Researcher: The target is the FtsK gamma domain-containing protein from Collinsella.

Target sequence: MIVKGSCDIALSRDELVELLAKLYLLDGGYSSFNLVPSTEIAKLIVKKCSVSATGCEFSLSLTALQSIRVFALLEKAAGRHIPTEAYRRADAAADEISDRCDPSRFKLTPSEREFYMAALDALEKSVGQRVTIRELSNQAGVQYEPFRRLVKRLEHIGYIERFGKLTASFDRDRAMELLRIGI

Starting minibinder sequence: RLRIRFNDDDEELVFEFDSFDEFVRLVAKVFKKLFKRVGSSFSDDDLESAFSLFFELLRRFLKR

In silico complex, binder last:
Amino acid sequence: MIVKGSCDIALSRDELVELLAKLYLLDGGYSSFNLVPSTEIAKLIVKKCSVSATGCEFSLSLTALQSIRVFALLEKAAGRHIPTEAYRRADAAADEISDRCDPSRFKLTPSEREFYMAALDALEKSVGQRVTIRELSNQAGVQYEPFRRLVKRLEHIGYIERFGKLTASFDRDRAMELLRIGI
Amino acid sequence: RLRIRFNDDDEELVFEFDSFDEFVRLVAKVFKKLFKRVGSSFSDDDLESAFSLFFELLRRFLKR
């Protein structure tokens, strides 16, 4: 069976919460079409939904069949009061989607990625200049002690050469490869 | 701000809503008309027809 038609929905977090809360309000009830229960449709949405890299936009792509099932349930829930518990459940589900879509889950944490990228950019710009490690950490906008430890590690393995304040060379490509270990 | 794209064959309908309740009211209105015409029968062919009819009802709503 080839299902024709589709529906693509882009939602804010608040709108996703409203959608899921309406489905949780029905608590396993059926639509006017006597289709799949609302709890199963909510599970489908949570499973299929994704979030943009910025975390600001949620996306659903639904087949024609899935769309009709969702819309039938929304028709049934229209105008009804949504209890606080349904909102709490919807909030938790939206968080689950965001956590699942976090690209750093099996890699560097977002904080670690941000730190390393800022640090390497500052070191690259410092080649040929006389700048203290503390001045470089300030320029990179990172904390001094972890930055100092990074510079010392890079010196030990030969990816950076410093003579006093002077950064004589920095092998950014090899430092970037080091950051990618464990991908 | 909710954005929805409905696709059927070579046609596309795009809706933007300032509020989720506005979207739900449109869906409820159109779906009630759909339910009257389809009833409670649910073969896969019936559901394909239901989406196509839903799409047609949406198109008519846009002309107003």
């Amino acid at each position: 069976m080839i299902v024709k038609g589709s529906c693509d929905i882009a939602l804010s977090r608040d709108e996703l919460v409203e959608l899921l809360a309406k489905l949780y309000l029905l608590d396993g009830g059926y639509s006017s079409f006597n289709l799949v229960p609302s709890t199963e449709i909510a599970k489908l949405i949570v499973k299929k939904c994704s979030v943009s890299a910025t975390g600001c936009e949620f996306s659903l792509s639904l087949t024609a069949l899935q769309s009709i099932r969702v819309f039938a349930l929304l028709e049934k829930a229209a105008g009804r009061h949504i209890p606080t518990e349904a909102y709490r459940r919807a909030d938790a589900a939206a968080d689950e989607i965001s956590d699942r879509c976090d690209p750093s889950r099996f890699k560097l944490t977002p904080s670690e990625r941000e730190f390393y990228m800022a640090a390497l950019d500052a070191l690259e710009k410092s080649v040929g200049q006389r700048v203290t490690i503390r001045e470089l950490s300030n320029q990179a906008g990172v904390q001094y002690e972890p930055f100092r430890r990074l510079v010392k590690r890079l010196e030990h393995i030969g990816y950076i050469e410093r003579f006093g304040k002077l950064t004589a060379s920095f092998d950014r490509d090899r430092a970037m490869e080091l950051l990618r270990i464990g991908i | 701000r909710l954005r929805i794209r409905f696709n059927d064959d070579d046609e596309e309908l795009v809706f933007e809503f300032d509020s989720f309740d506005e979207f739900v009211r449109l869906v409820a209105k159109v779906f009630k008309k759909l339910f009257k015409r389809v009833g409670s029968s649910f073969s896969d062919d019936d559901l394909e027809s239901a989406f196509s009819l839903f799409f047609e009802l949406l198109r008519r709503f846009l002309k107003r």

Modeller: All structures and binding effects here come from computational prediction, not laboratory measurement.

Researcher: Is changing the binder's Leu2 to Asn and Phe31 to Ile deleterious to binding?

Modeller: Yes, severely so in the prediction, which finds no reliable bound arrangement. Leu2, on the binder's first strand, lies against target Leu11. Phe31, on its first helix, nestles among target Phe33, Ile68, Phe71, Ala72 and Glu75. Both substitutions remove nonpolar surface, so either could be responsible.

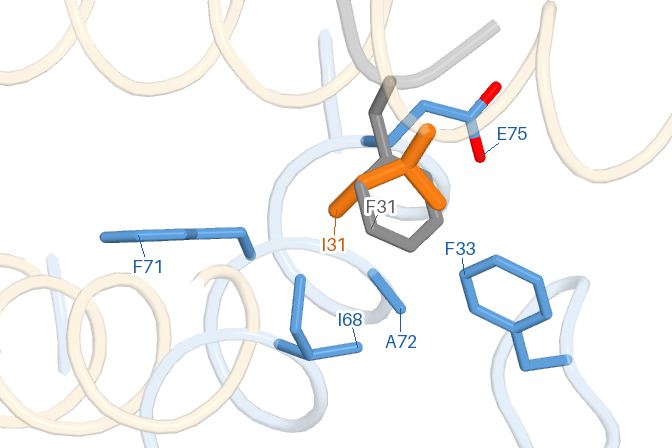
Phe31 to Ile overlaid on the earlier pose near target Phe33, Ile68 and Phe71, with the old side chain gray, the new orange and target residues blue. Here and below, any dashes link polar atoms that lie close in one sampled model; the text goes by what most predictions agree on, which may be fewer bonds.

Researcher: Compared with the starting design, does Asp21 to Glu with Phe31 to Arg improve binding?

Modeller: No, predicted binding declines sharply, again without a trustworthy complex. Asp21 only grazes target Lys22, and Glu keeps its charge. The likelier cause is Arg31, which brings a charge into largely hydrophobic surroundings.

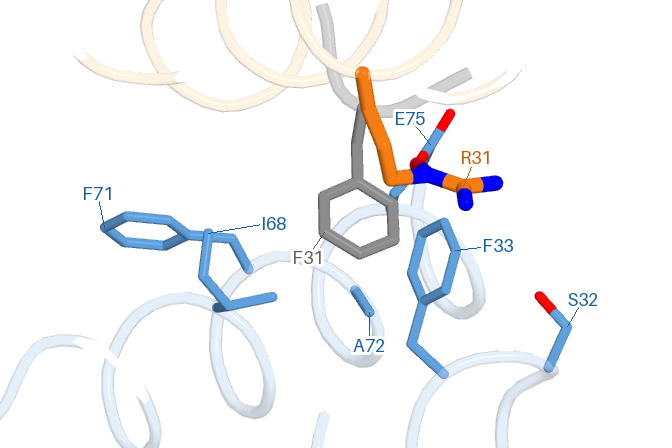
Phe31 to Arg, with target Phe33, Ile68, Phe71 and Glu75.

Researcher: Does Phe31 to Ala with Leu47 to Phe represent an improvement?

Modeller: No, a predicted regression. Of the old ring's partners, Ala31 retains only target Glu75. On the second helix, Phe47 keeps target Leu65 and also reaches target Phe33 and Ile68. It may partly cover the vacated surface, which could explain why this variant suffers less than the earlier ones.

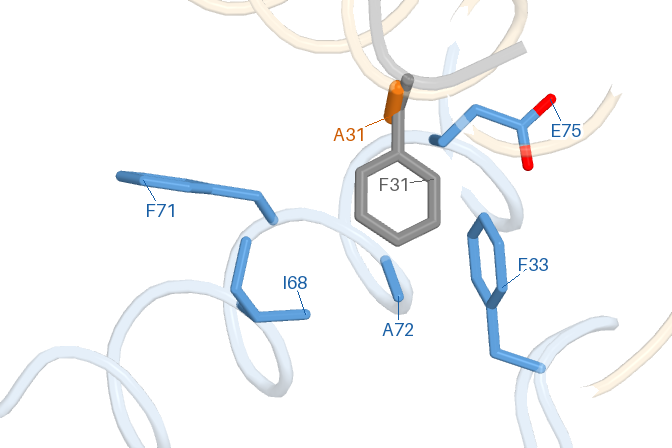
Phe31 to Ala, with target Phe33, Ile68, Phe71 and Glu75.

Researcher: Up, down or flat after Phe42 to Trp and Ala50 to Ser?

Modeller: Flat, as modelled. Trp42, in the loop between the helices, leans on target Phe33 just as Phe did, and Ser50 brushes target Ile68 as Ala did. Neither finds a new partner, and the starting design remains the working design.

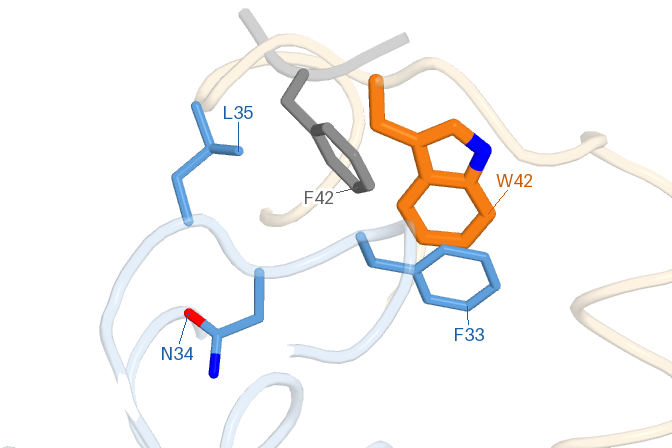
Phe42 to Trp, with target Phe33, Asn34 and Leu35.

Researcher: Ile4 to Trp and Val27 to Leu: good idea or bad idea for binding?

Modeller: Bad idea; predicted binding drops steeply, and the binder cannot be placed with confidence. Ile4 on the first strand rests against target Ile9, and Val27 on the first helix against target Phe71. Both replacements are hydrophobic but larger, so crowding is a plausible cause.

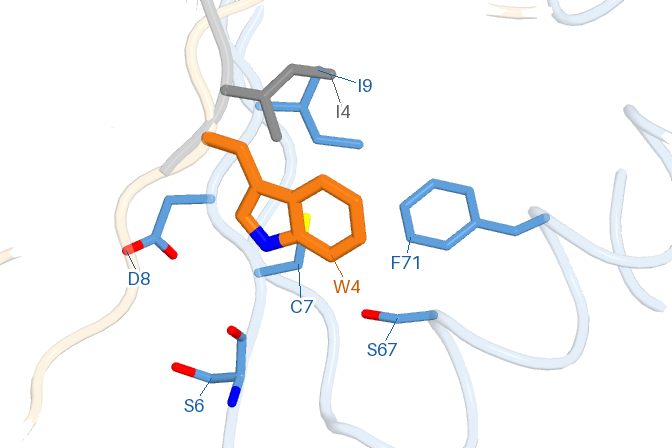
Ile4 to Trp overlaid on the earlier pose, with target Cys7, Ile9 and Phe71.

Researcher: Is it correct that Phe42 to Met with Glu48 to Trp outperforms the working design?

Modeller: Incorrect; it is predicted to underperform badly, with no dependable binding mode. Met42 replaces the ring beside target Phe33, while Glu48, on the second helix, only skims target Met1. A bulky Trp might obstruct the start of the target chain, but the known contacts don't explain so large a loss.

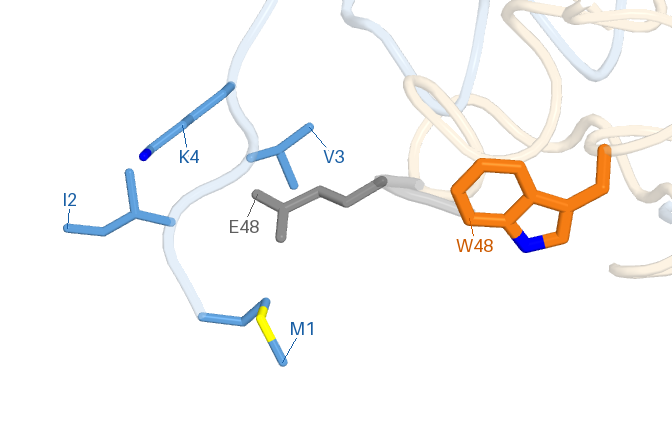
Glu48 to Trp overlaid on the earlier pose, with target Met1, Ile2, Val3 and Lys4.

Researcher: Does Arg5 to Tyr with Ala28 to Lys harm binding?

Modeller: Yes, the predicted harm is large, and the complex becomes uncertain. Arg5 pairs its backbone with target Asp8, which Tyr could also do, though without a complementary charge. Ala28 sits against target Glu75. Lys might seem to suit that acid, but there may be too little room for it.

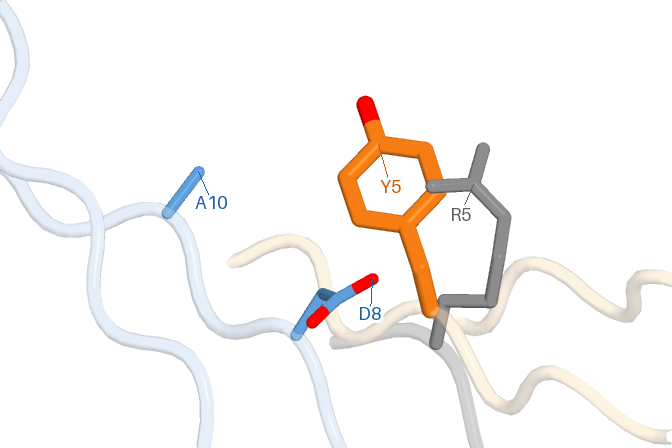
Arg5 to Tyr, with target Asp8 and Ala10.

Researcher: Against the working design, does Arg1 to His with Lys32 to Asn improve binding?

Modeller: No, predicted binding is on a par. Residue 1 hydrogen-bonds to target Glu15 through its backbone, so His serves as well as Arg. Asn32 gives up only a faint contact with target Glu75, which apparently matters little.

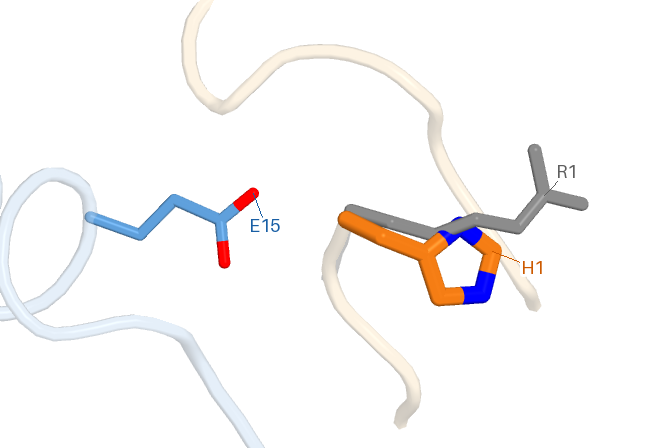
Arg1 to His, with target Glu15.

Researcher: Is Asp8 to His with Phe35 to Arg an improvement?

Modeller: Yes, a predicted improvement, and this becomes the working design. Phe35, on the first helix, lay against target Ser32 and Phe33. Arg35 hydrogen-bonds to that serine and forms a salt bridge with target Glu75, suiting the polar rim of the hydrophobic patch. His8, at the end of the first strand, lightly meets target Lys4 as well as Gly5. The arginine's bonds are the more obvious explanation, but His8 may contribute.

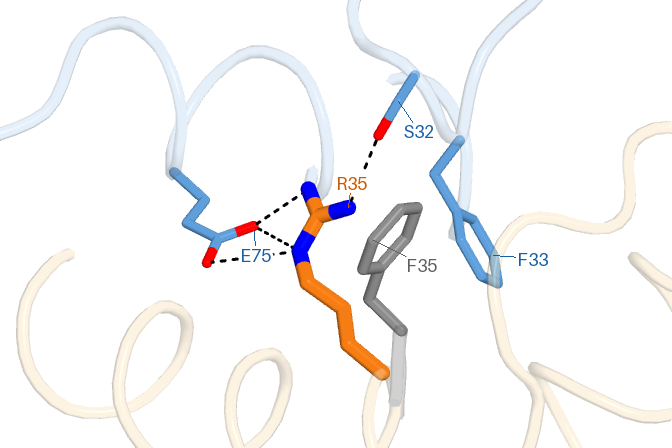
Phe35 to Arg, with target Ser32, Phe33 and Glu75.

Researcher: Which way does binding go after Arg1 to Ser and Asp9 to Gly?

Modeller: Up, by prediction, so both substitutions join the working design. Ser1 preserves the backbone bond to target Glu15. Asp9, in the loop after the first strand, hardly reached target Lys4, whereas Gly9 makes a backbone-to-backbone hydrogen bond with it. Glycine's flexibility may let the strand pairing extend, although its share of the gain isn't isolated.

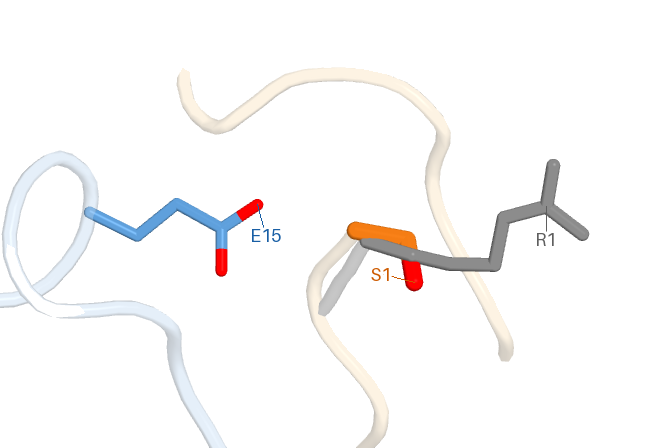
Arg1 to Ser, with target Glu15.

Researcher: Good or bad for binding: Arg35 to Lys and Phe51 to Trp?

Modeller: Bad; predicted binding drops. Lys35 keeps the salt bridge to target Glu75 and contact with target Phe33, but loses the hydrogen bond to target Ser32. Phe51, on the second helix, fits between target Gly5, Ser6 and Cys7 on a strand and Ala64, Ser67 and Ile68 on a helix. Trp51 trades target Cys7 for Phe71. Either the lost bond or the altered fit could account for the decline.

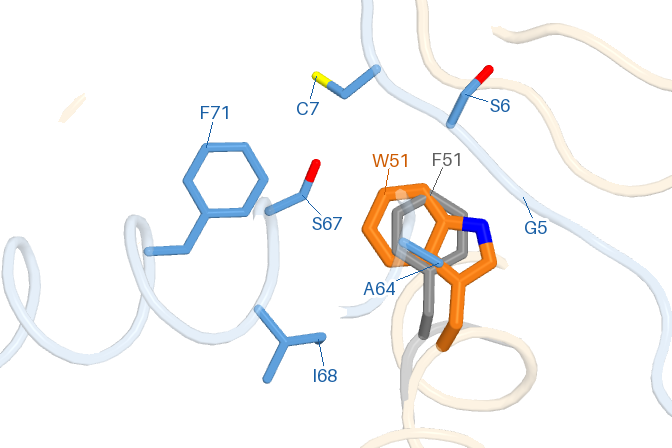
Phe51 to Trp, with target Gly5, Cys7, Ala64, Ile68 and Phe71.

Researcher: Would it be correct to say Leu2 to Val with Asp44 to Glu beats the working design?

Modeller: No; predicted performance is level. Val2 stays against target Leu11 and touches target Glu15, but loses target Ile9 and the backbone bond to Glu15. Glu44, on the second helix, gives up Asp44's contact with target Leu65 and its salt bridge to target Arg69. That bridge therefore looks dispensable.

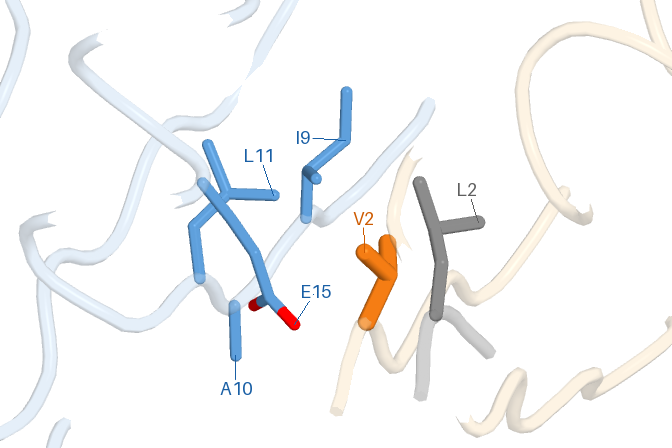
Leu2 to Val, with target Ile9, Leu11 and Glu15.

Researcher: Is Phe6 to Tyr with Phe20 to Val deleterious?

Modeller: No, it is predicted to be neutral. Tyr6 leaves target Cys7 and Phe71 and merely brushes target Ser6. Val20, on the first helix, loses target Leu19 but keeps Glu15, Glu18 and Lys22. Meanwhile, binder Asp21 gains a salt bridge to target Lys22, and binder Val24 reaches target Leu74, perhaps offsetting the losses.

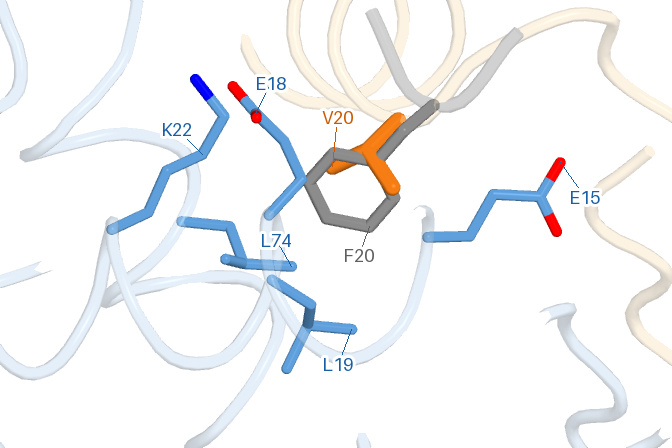
Phe20 to Val, with target Glu15, Glu18, Leu19 and Lys22.

Researcher: Does Phe23 to Trp with Phe31 to Asp bind better than the working design?

Modeller: No, predicted binding declines greatly. Trp23, on the first helix, adds target Phe71 to its contact with target Leu74. Asp31, however, abandons the hydrophobic patch and places a negative charge beside target Glu75. Lost burial and charge repulsion probably dominate.

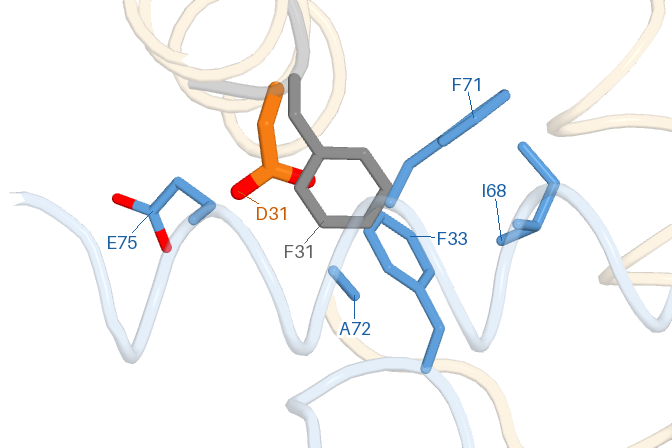
Phe31 to Asp, with target Phe33, Ile68, Phe71 and Glu75.

Researcher: Does Phe6 to Tyr with Phe54 to Ala mark an improvement?

Modeller: No, the prediction shows a regression. Tyr6 keeps target Cys7 but loses target Phe71. On the second helix, Phe54 covered target Ile68 and Phe71, while Ala54 scarcely reaches Ile68. Since Tyr6 was tolerated alongside Val20, suspicion falls mainly on the missing ring at 54.

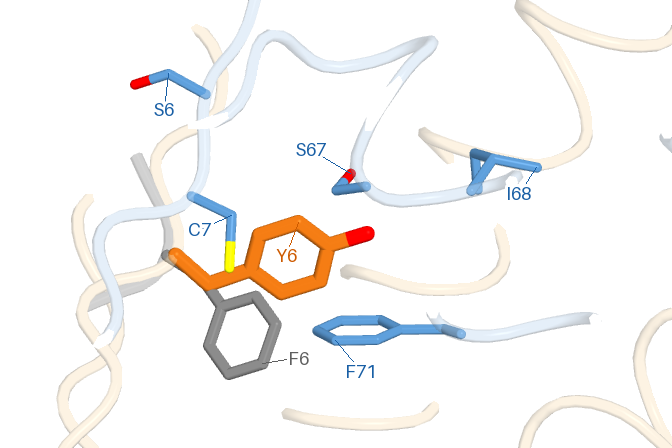
Phe6 to Tyr, with target Ser6, Cys7 and Phe71.

Researcher: Up, down or flat with Arg5 to Pro and Phe20 to Leu?

Modeller: Far down in the prediction, with no credible docking. In the working design, Arg5 has both backbone pairing and a salt bridge with target Asp8. Proline lacks an amide hydrogen and bends strands, so it probably disrupts the pairing. Leu20 seems the lesser suspect, given that Val was tolerated there.

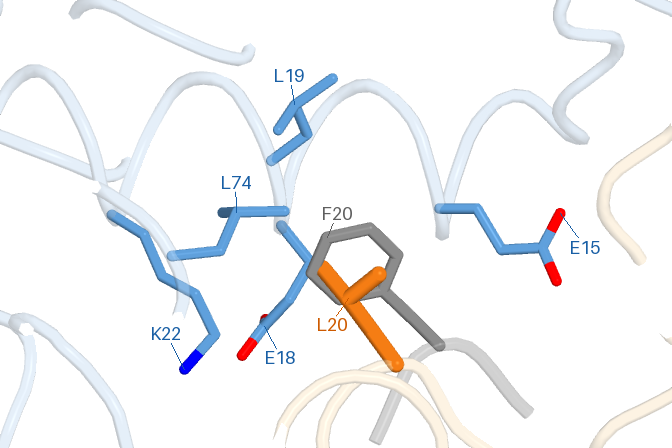
Phe20 to Leu, with target Glu15, Glu18, Leu19 and Lys22.

Researcher: Asp21 to Ser and Leu47 to Tyr: good idea or bad?

Modeller: Neither, really; predicted binding holds steady. Position 21 has no lasting target contact either way. Tyr47 keeps target Phe33 and Leu65, adds Ile68 and hydrogen-bonds to the Phe33 backbone. But binder Asp44 loses its bridge to target Arg69 and binder Phe54 loses target Ile68, so gains and losses may cancel.

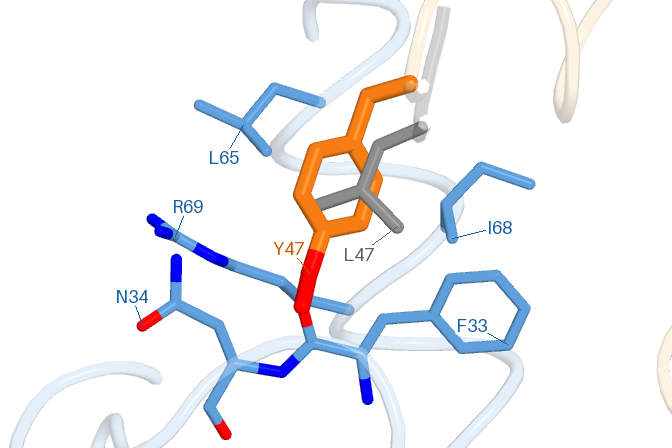
Leu47 to Tyr, with target Phe33, Leu65, Ile68 and Arg69.

Researcher: Is it correct that Asp44 to His with Phe51 to Ile outperforms the working design?

Modeller: Incorrect; it falls far short in the prediction. His44 loses target Leu65 and Arg69, as Glu44 did without evident cost. Ile51 keeps target Ala64 and Ile68 and picks up Val3 and Leu65, but loses Gly5, Ser6, Cys7 and Ser67. A branched side chain probably cannot fill that cleft as the flat ring does.

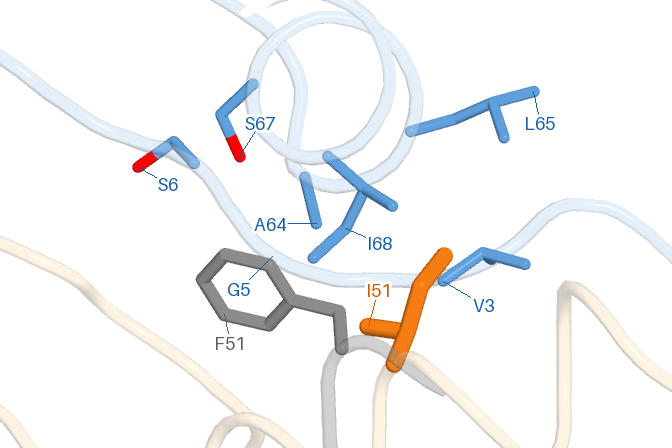
Phe51 to Ile, with target Gly5, Ser6, Ala64, Ser67 and Ile68.

Researcher: Which design comes out best overall?

Modeller: The working design carrying Arg1 to Ser, Asp8 to His, Asp9 to Gly and Phe35 to Arg. It is predicted to bind better than the start, with a confidently modelled interface.

Final sequence: SLRIRFNHGDEELVFEFDSFDEFVRLVAKVFKKLRKRVGSSFSDDDLESAFSLFFELLRRFLKR

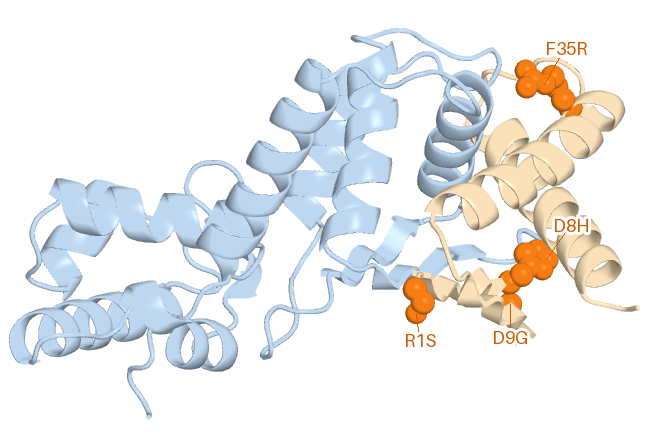
The whole final complex, with the target pale blue, the binder pale orange and side chains differing from the start as orange spheres.

Researcher: What does this target want from a binder?

Modeller: The predictions favor a paired strand next to a snug hydrophobic core, though substitutions came in pairs, so individual roles are inferred. Binder residues 3, 5 and 7 pair their backbones with target Ala10, Asp8 and Ser6, and Gly9 extends the pairing to Lys4. Along that strand, the favored choices are modest hydrophobic side chains at 2 and 4, and Arg at 5.

Binder Phe31, Phe51 and Phe54 appear to carry the core around target Ile68 and Phe71, and every variant replacing one of them fares worse. At the rim, Arg35 suits target Ser32 and Glu75. Binder positions 1, 20 and 47 allow some variety.

The predictions argue against charged or smaller residues at 31, replacing the ring at 51 or 54, proline in the pairing strand, and extra bulk at 4, 27, 28 or 48.